# Side-chain chemistry at the interface with a Moraxella Imm8 protein

A binding site that mixes carboxylates with nonpolar patches poses a problem of balance, because covering greasy surface can also strip water from neighbouring charges. The Imm8 family immunity protein from Moraxella presented such a site, spread over strands, loops and helices. A 90-residue minibinder was mutated against it, each step starting from the best design so far. All structures and effects on binding were predicted by computer rather than measured.

Target sequence: MKAQLKAIIVEEISEALSELHPKPLGEFALDLRLVIGVDGKIGGDDFYLTICTPAYLSQLADECYDVMGCSYLIVNHFDYNKIKQIIERYICYATGDSWYQLAMQIGTFARWEFDNYFENN

Starting binder: GSSNRILPYILVNLKDGSSIILIKLTSDVDEDLEEVLKDEGQDGWKVVKKYKKNGKNITVLKFVTDEDDDEELEEIAEEAVEVLEKLLSR

Predicted complex (target, then binder):
Amino acid sequence: MKAQLKAIIVEEISEALSELHPKPLGEFALDLRLVIGVDGKIGGDDFYLTICTPAYLSQLADECYDVMGCSYLIVNHFDYNKIKQIIERYICYATGDSWYQLAMQIGTFARWEFDNYFENN
Amino acid sequence: GSSNRILPYILVNLKDGSSIILIKLTSDVDEDLEEVLKDEGQDGWKVVKKYKKNGKNITVLKFVTDEDDDEELEEIAEEAVEVLEKLLSR
């Protein structure tokens, strides 16, 4: 069973990541909602990942104390195709016999929407 | 309070050529942020999204303009951030 990336949505504005051109200021951060499901099947679960530049993260650390529990993909500049390829590469590493097994592995780099669900059992 | 903060702002173009400034904040305050900004001369800001990230509530303010000069966009963002910092520091 293999996982597949279905969509990349920018949470701040509810737009597909492919629709944006961040300004070339050397700083940005976007909160992504990844739709990831089983390869060859329709739909998927939500996973959350922040893309950012080192300069944004440095500024965040100066202004805010906590980045704990955040999943970050750090890039030097915005490039939609490279960002998508990186995310797809990490998704491709997940292998297993069930969606739960795949989702737990993907959850190591992008927060799975149901991760806290199992803490209450 | 210690739970209220403003995250670094973000400058974005959409494919239609418009420029967007995003200000994100974590806040428990009930103030109408659009009205506070307007009363301080910063008209045109809209609250467009509220969502959770890592257990924190995020509020997104958006400003849309035809301005494409980065220095002007940064000035617009910084002026709005100053108003919000004064509000949240009370």
């Amino acid at each position: 069973m293999k996982a597949q990336l279905k969509a990349i949505i920018v949470e701040e504005i509810s737009e597909a990541l492919s629709e944006l051109h961040p300004k070339p200021l050397g700083e940005f951060a976007l909160d992504l909602r990844l739709v990831i499901g089983v390869d060859g099947k329709i739909g998927g679960d939500d996973f959350y990942l922040t893309i950012c530049t080192p300069a944004y993260l440095s500024q965040l650390a100066d202004e805010c104390y906590d980045v704990m529990g955040c999943s970050y993909l750090i890039v030097n500049h915005f490039d939609y195709n490279k960002i998508k390829q990186i995310i797809e590469r990490y998704i491709c590493y997940a292998t297993g016999d069930s969606w739960y097994q795949l989702a737990m592995q993907i959850g190591t780099f992008a927060r799975w929407e149901f991760d806290n669900y199992f803490e209450n059992n | 309070g210690s739970s209220n903060r403003i995250l670094p702002y973000i400058l974005v173009n959409l494919k239609d050529g418009s420029s967007i400034i995003l200000i994100k904040l974590t806040s428990d305050v009930d103030e109408d942020l659009e009205e506070v900004l307007k009363d301080e001369g910063q008209d045109g800001w809209k609250v467009v999204k509220k969502y959770k990230k890592n257990g924190k509530n995020i509020t997104v303010l958006k400003f849309v303009t035809d301005e494409d000069d980065d220095e002007e966009l940064e000035e617009i963002a910084e002026e709005a951030v100053e108003v919000l910092e004064k509000l949240l520091s009370r």

## Step 1. N13Q

Asn13, in the binder's first strand, lay against target His21 and shared a backbone hydrogen bond with it. Carrying N13Q, the binder was predicted to interact more strongly than the starting design, and the mutation was kept.

Glutamine preserved both contacts, so the residue itself offered no obvious explanation. The gain may have come from adjustments nearby: binder Leu7, Ile10 and Leu14 reached target Leu60, Tyr56 and Glu15, respectively, although binder Leu11 let go of target Lys23.

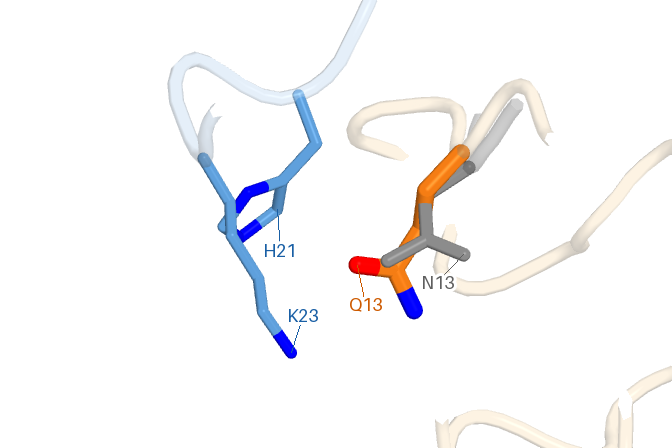
N13Q near target His21 and Lys23, with the old side chain in gray, the new one in orange and target residues in blue. These views use one predicted model apiece and draw its polar contacts as dashes; the text follows the consensus of the predictions, so the two can differ.

## Step 2. K53R

Lys53, in the binder's third strand, formed a salt bridge with target Asp31, hydrogen-bonded to Thr50 and touched Cys70. With K53R in place, the binder was predicted to outperform the best design so far, and arginine was carried forward.

Both polar contacts survived, the Cys70 contact lapsed, and binder Lys24 also paired with target Asp31. Arginine's flat guanidinium group offers several hydrogen-bond donors and may have served a carboxylate and a hydroxyl together better than lysine did.

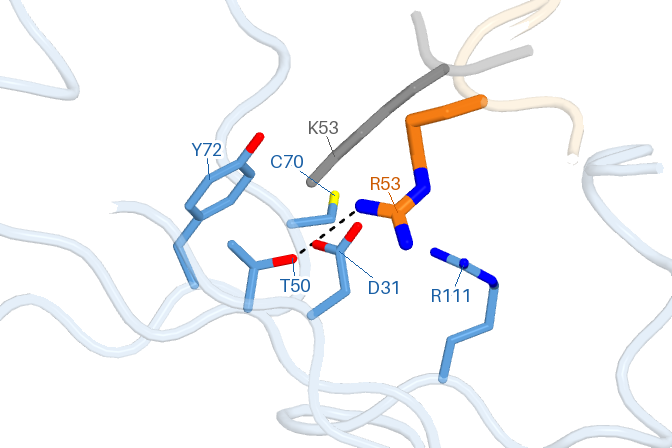
K53R with target Asp31, Thr50 and Cys70.

## Step 3. K52S

The neighbouring binder residue, Lys52, had no lasting contact with the target. From what the model said, K52S likely diminished binding greatly, and it was discarded.

Serine made no steady contact either, yet the binder docked differently. The contacts did not explain this, although an indirect effect on the third strand was possible.

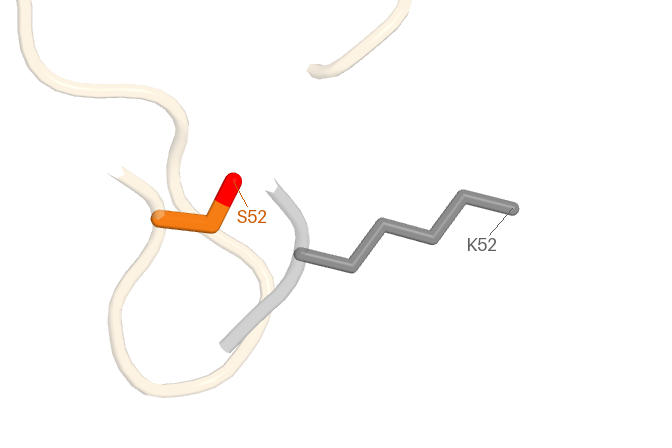
K52S, with the old binder laid onto the new pose and no target residue close enough to draw.

## Step 4. V12D

Binder Val12, in the first strand, rested against target Leu20. Carrying V12D, the binder formed a far weaker predicted interaction than the best design so far.

The model could not place this variant with confidence. Aspartate probably paid heavily for losing water beside a leucine, and it is also a poorer strand former than valine.

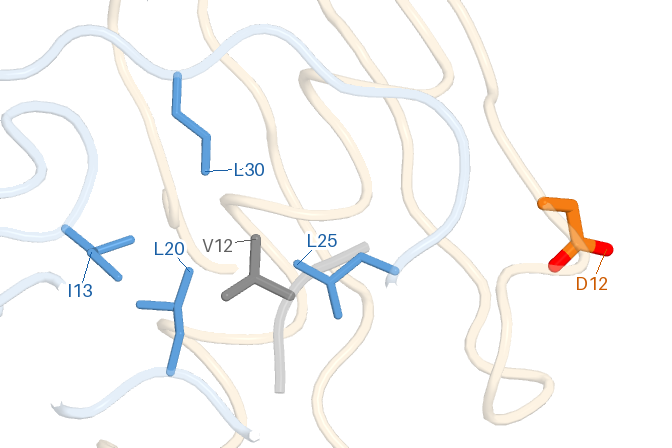
V12D laid onto the earlier design's pose, near target Ile13, Leu20, Leu25 and Leu30.

## Step 5. R53I

Binder Arg53 linked the third strand to target Asp31 and Thr50. With R53I in place, the binder was predicted to fall far short of the best design so far.

No reliable pose emerged. Isoleucine can supply neither a charge nor a side-chain hydrogen bond, so it presumably left both target groups without their partner.

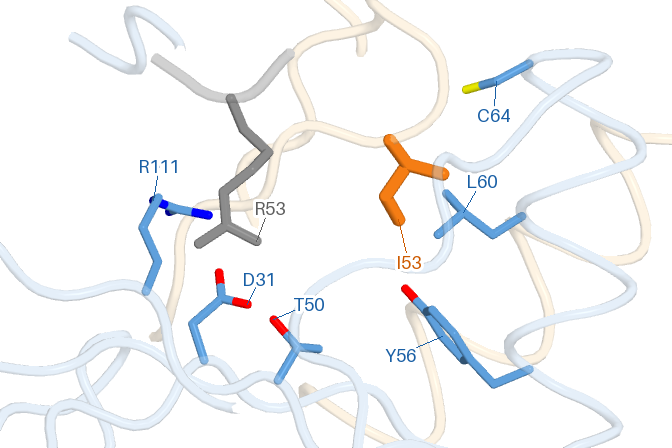
R53I laid onto the earlier design's pose, near target Asp31 and Thr50.

## Step 6. P8V

Pro8, in the loop before the binder's first strand, sat against Tyr56 and Gln59 of a target helix, and its backbone hydrogen-bonded to Tyr56. According to the model, P8V likely diminished binding, so proline stayed.

Valine still touched the tyrosine but lost the hydrogen bond and Gln59, while binder Ile10 also left Tyr56. Proline's ring restricts the backbone and may have held the loop in a shape that fitted the helix.

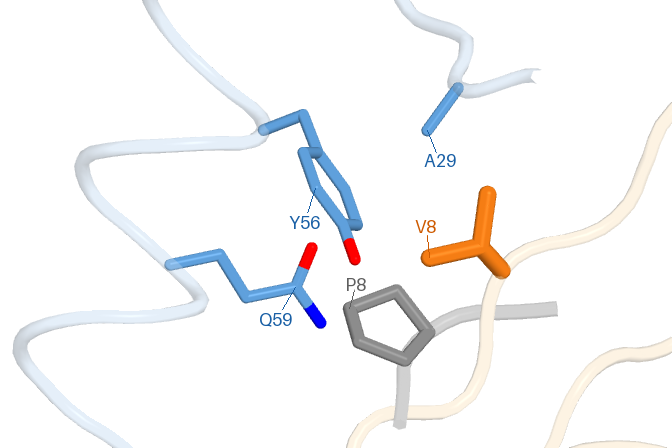
P8V with target Ala29, Tyr56 and Gln59.

## Step 7. I10F

Binder Ile10, in the first strand, nestled against target Phe28, Ala29 and Tyr56. Carrying I10F, the binder was expected to interact more weakly than the best design so far.

Phenylalanine kept all three partners and added target Leu30, so lost contacts could not account for the result. The rigid ring may have fitted less comfortably than the branched isoleucine.

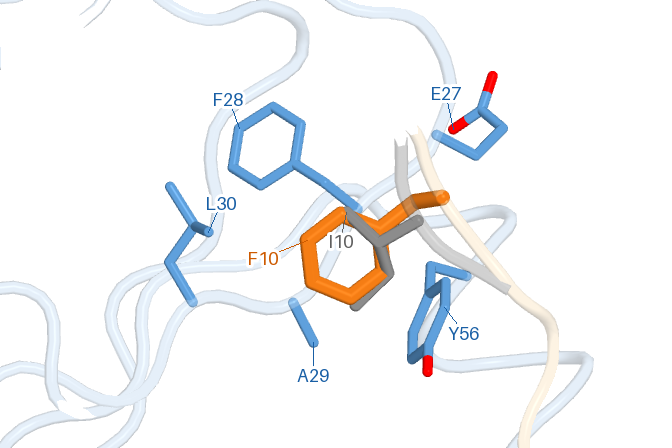
I10F with target Phe28, Ala29, Leu30 and Tyr56.

## Step 8. R5L

Arg5, in the binder's N-terminal loop, lay along target Glu63 and hydrogen-bonded to its backbone. With R5L in place, the binder underperformed the best design so far by a wide predicted margin.

Leucine only grazed Glu63, and the pose shifted, separating binder Leu14 from target Leu20 and binder Lys24 from the backbone of target Ala29. Arginine's reach and hydrogen-bond donors had probably anchored this edge of the interface.

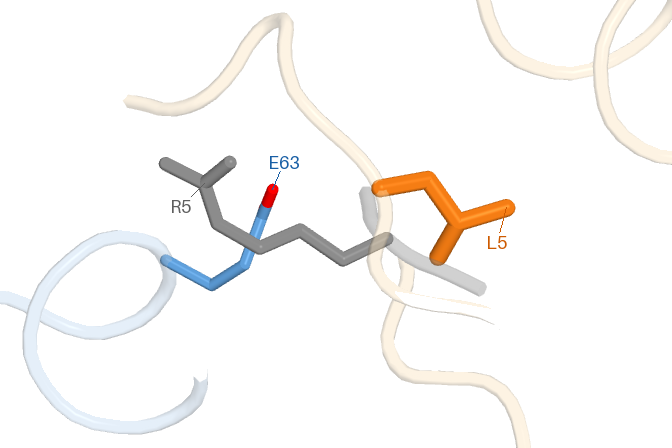
R5L near target Glu63, with the old binder laid onto the new pose.

## Step 9. R53L

Leucine was next tried in place of binder Arg53, the partner of target Asp31 and Thr50. The model indicated that R53L likely weakened binding severely.

Leucine found no stable contact, and the binder adopted another pose. Since two differently shaped hydrocarbons had both fared badly, the likely cause was the missing charge and hydrogen bonding that lysine and arginine each provided.

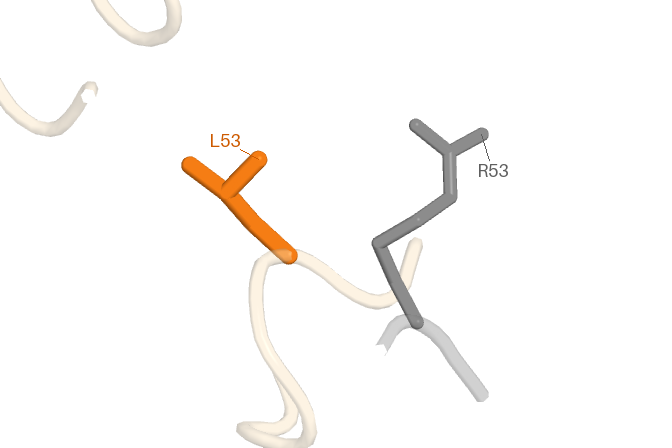
R53L, with the old binder laid onto the new pose and no target residue close enough to draw.

## Step 10. K24E

Lys24, in the binder's second strand, formed salt bridges with target Glu12 and Asp31 and hydrogen-bonded to the backbone of Ala29. Carrying K24E, the binder had a much weaker predicted interaction than the best design so far.

Its position on the target became uncertain. A carboxylate placed between two others would probably have turned attraction into repulsion.

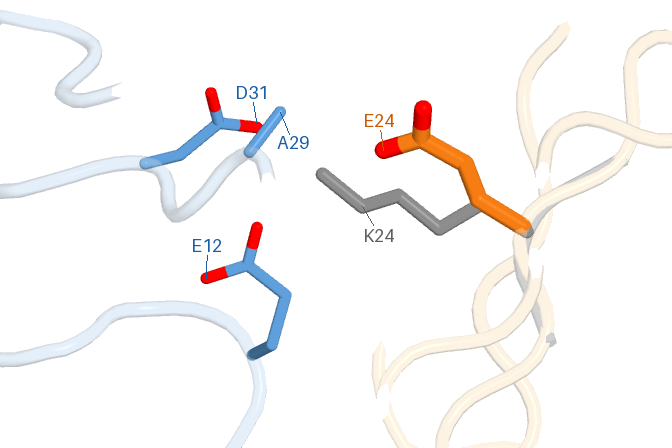
K24E laid onto the earlier design's pose, near target Glu12, Ala29 and Asp31.

## Step 11. K49E

Lys49, in the binder's third strand, made a salt bridge with Glu11 in a target loop. With K49E in place, the binder roughly matched the best design so far in the prediction, and the mutation was not adopted.

Glutamate lost the bridge and lay against target Glu12 instead, while binder Leu11 regained its backbone hydrogen bond with target Lys23. Either that offset the loss, or the original ion pair was exposed enough to water to be worth little.

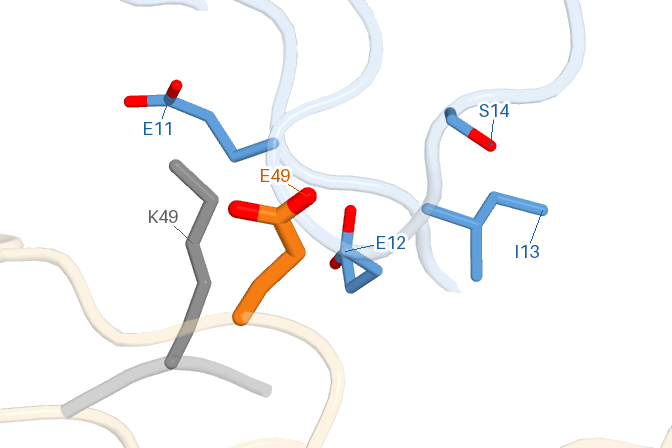
K49E with target Glu11, Glu12, Ile13 and Ser14.

## Step 12. K24H

Histidine was substituted for binder Lys24, which bridged target Glu12 and Asp31. From what the model said, K24H likely reduced binding sharply.

The ring merely brushed target Glu12 and Tyr56, and binder Lys49 and Arg53 lost their salt bridges too. Histidine is shorter than lysine and mostly uncharged at neutral pH. Taken with K24E, this suggested that the position needed a positive charge, beyond simply avoiding a negative one.

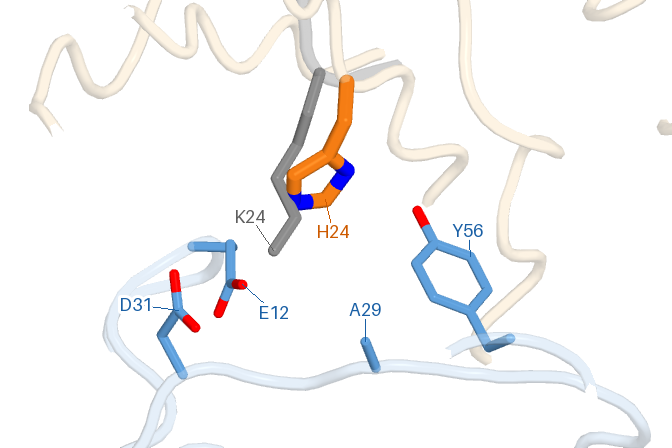
K24H with target Glu12, Ala29, Asp31 and Tyr56.

## Step 13. P8D

Binder Pro8, which leaned on target Tyr56 and Gln59, was changed to aspartate. Carrying P8D, the binder was computed to interact less strongly than the best design so far.

Aspartate hydrogen-bonded to the backbone of target Ala29, but the pose moved and binder Ile10 traded its three partners for target Leu30. The new bond apparently did not repay the loss of proline's fit against the helix.

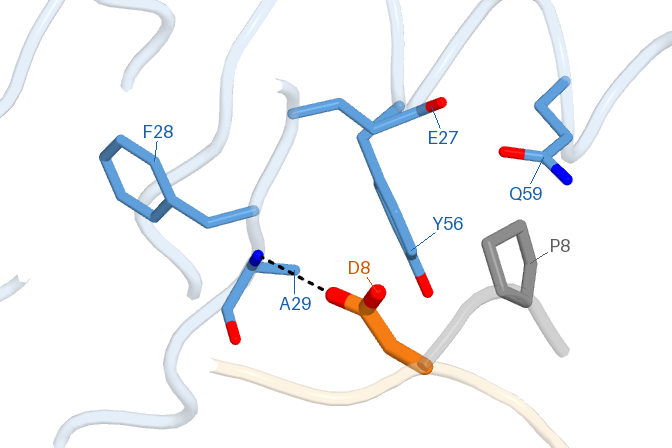
P8D with target Phe28, Ala29, Tyr56 and Gln59.

## Step 14. L22Q

Leu22, in the binder's second strand, covered target Glu12 and Ile13. With L22Q in place, the binder was predicted to perform far below the best design so far.

Glutamine kept Glu12 but lost Ile13, and binder Pro8, Ile10 and Lys24 each gave up a contact. A polar amide was probably a poor partner for the isoleucine, and the disturbance seemed to spread.

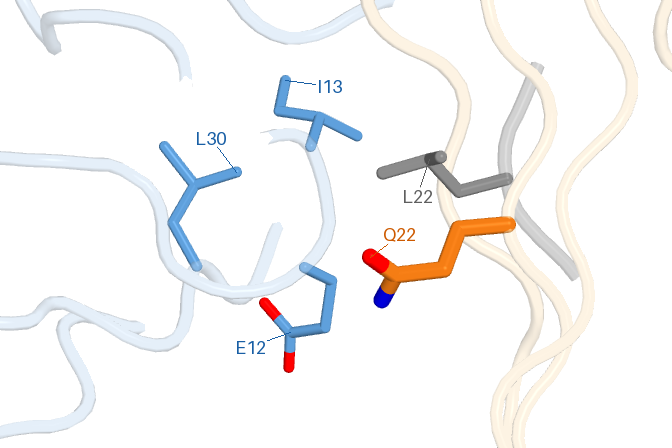
L22Q with target Glu12, Ile13 and Leu30.

## Step 15. L14R

Leu14, in the binder's first strand, touched target Glu15 and Leu20. According to the model, L14R likely enhanced binding, and it joined the best design so far.

Arginine gave up Leu20 and formed a salt bridge with Glu15. Binder Leu11 and Gln13 closed onto target Lys23, with Leu11 restoring its backbone hydrogen bond, while binder Ile10 lost its packing. Pairing the carboxylate and tightening the strand contact plausibly outweighed the nonpolar losses.

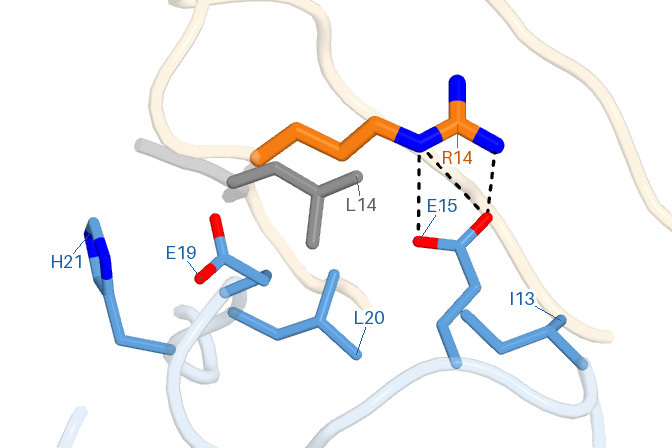
L14R with target Glu15, Glu19, Leu20 and His21.

## Step 16. N54G

Asn54, in the loop after the binder's third strand, only skimmed target Gly69 and Cys70. Carrying N54G, the binder formed a far weaker modelled interaction than the best design so far.

Glycine had no persistent contact, the pose shifted, and binder Tyr51 lost its packing against target Glu11 and Glu12. Asparagine's own light contacts hardly explained so large an effect, but glycine may have loosened the loop beside binder Arg53.

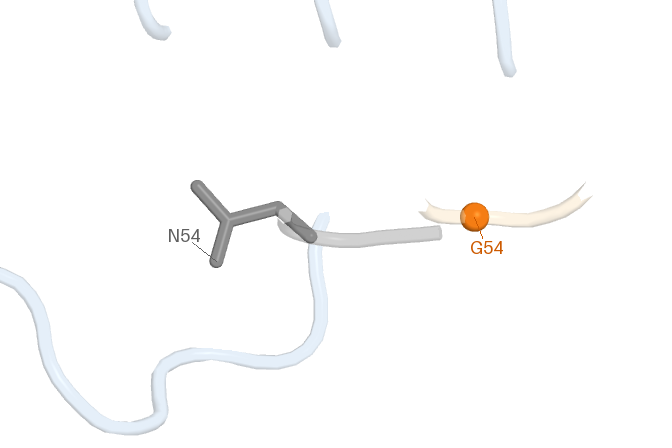
N54G, with the old binder laid onto the new pose and no target residue close enough to draw.

## Step 17. P8S

Binder Pro8 now rested on target Tyr56, Gln59 and Leu60. With P8S in place, the binder was predicted to lag far behind the best design so far.

Serine touched target Phe28 and Tyr56 in a displaced pose, and binder Lys49 lost its bonds to target Glu11 and Ser14. Nonpolar, acidic and small polar replacements had all fared worse, which pointed to proline's shape and rigidity as the useful properties.

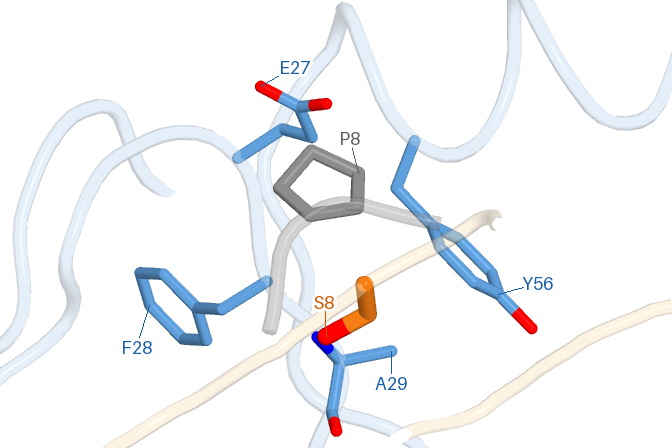
P8S near target Phe28, Ala29 and Tyr56, with the old binder laid onto the new pose.

## What the target asked of a binder

The best design overall combined N13Q, K53R and L14R. It was predicted to bind far better than the starting design, with a confidently modelled interface.

Final binder: GSSNRILPYILVQRKDGSSIILIKLTSDVDEDLEEVLKDEGQDGWKVVKKYKRNGKNITVLKFVTDEDDDEELEEIAEEAVEVLEKLLSR

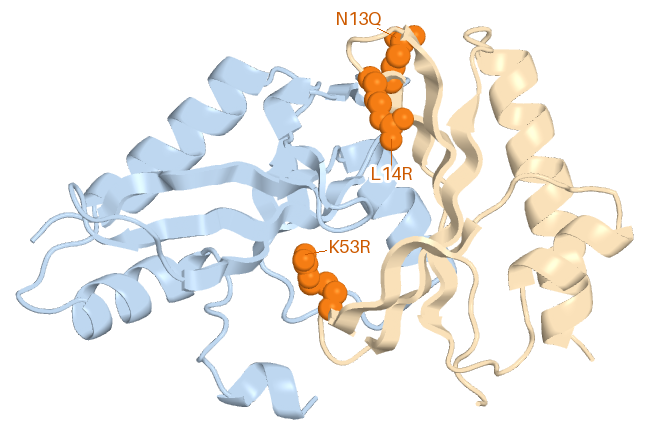
The final complex, with the target in pale blue, the binder in pale orange and the mutated side chains as orange spheres.

The predictions favored long, positive side chains facing the target's carboxylates: binder Lys24 between Glu12 and Asp31, Arg53 at Asp31, and Arg14 at Glu15. Binder Arg5 was also preferred to leucine beside target Glu63 and Cys64. Charge mattered unevenly, since binder position 49 tolerated a reversal.

The modelled interface also relied on backbone hydrogen bonds from binder Leu11, Gln13 and Lys15 to target Lys23, His21 and Glu19. Around these, the predictions favored proline at binder position 8 against the target helix, isoleucine over phenylalanine at 10, and nonpolar Val12 and Leu22, which had faced target Leu20 and Ile13. They disfavored uncharged or acidic residues at binder position 24, hydrocarbons at 53, and polar replacements at 12 and 22. Trimming binder Lys52 or Asn54 was also predicted to be costly, although both had little or no direct hold on the target.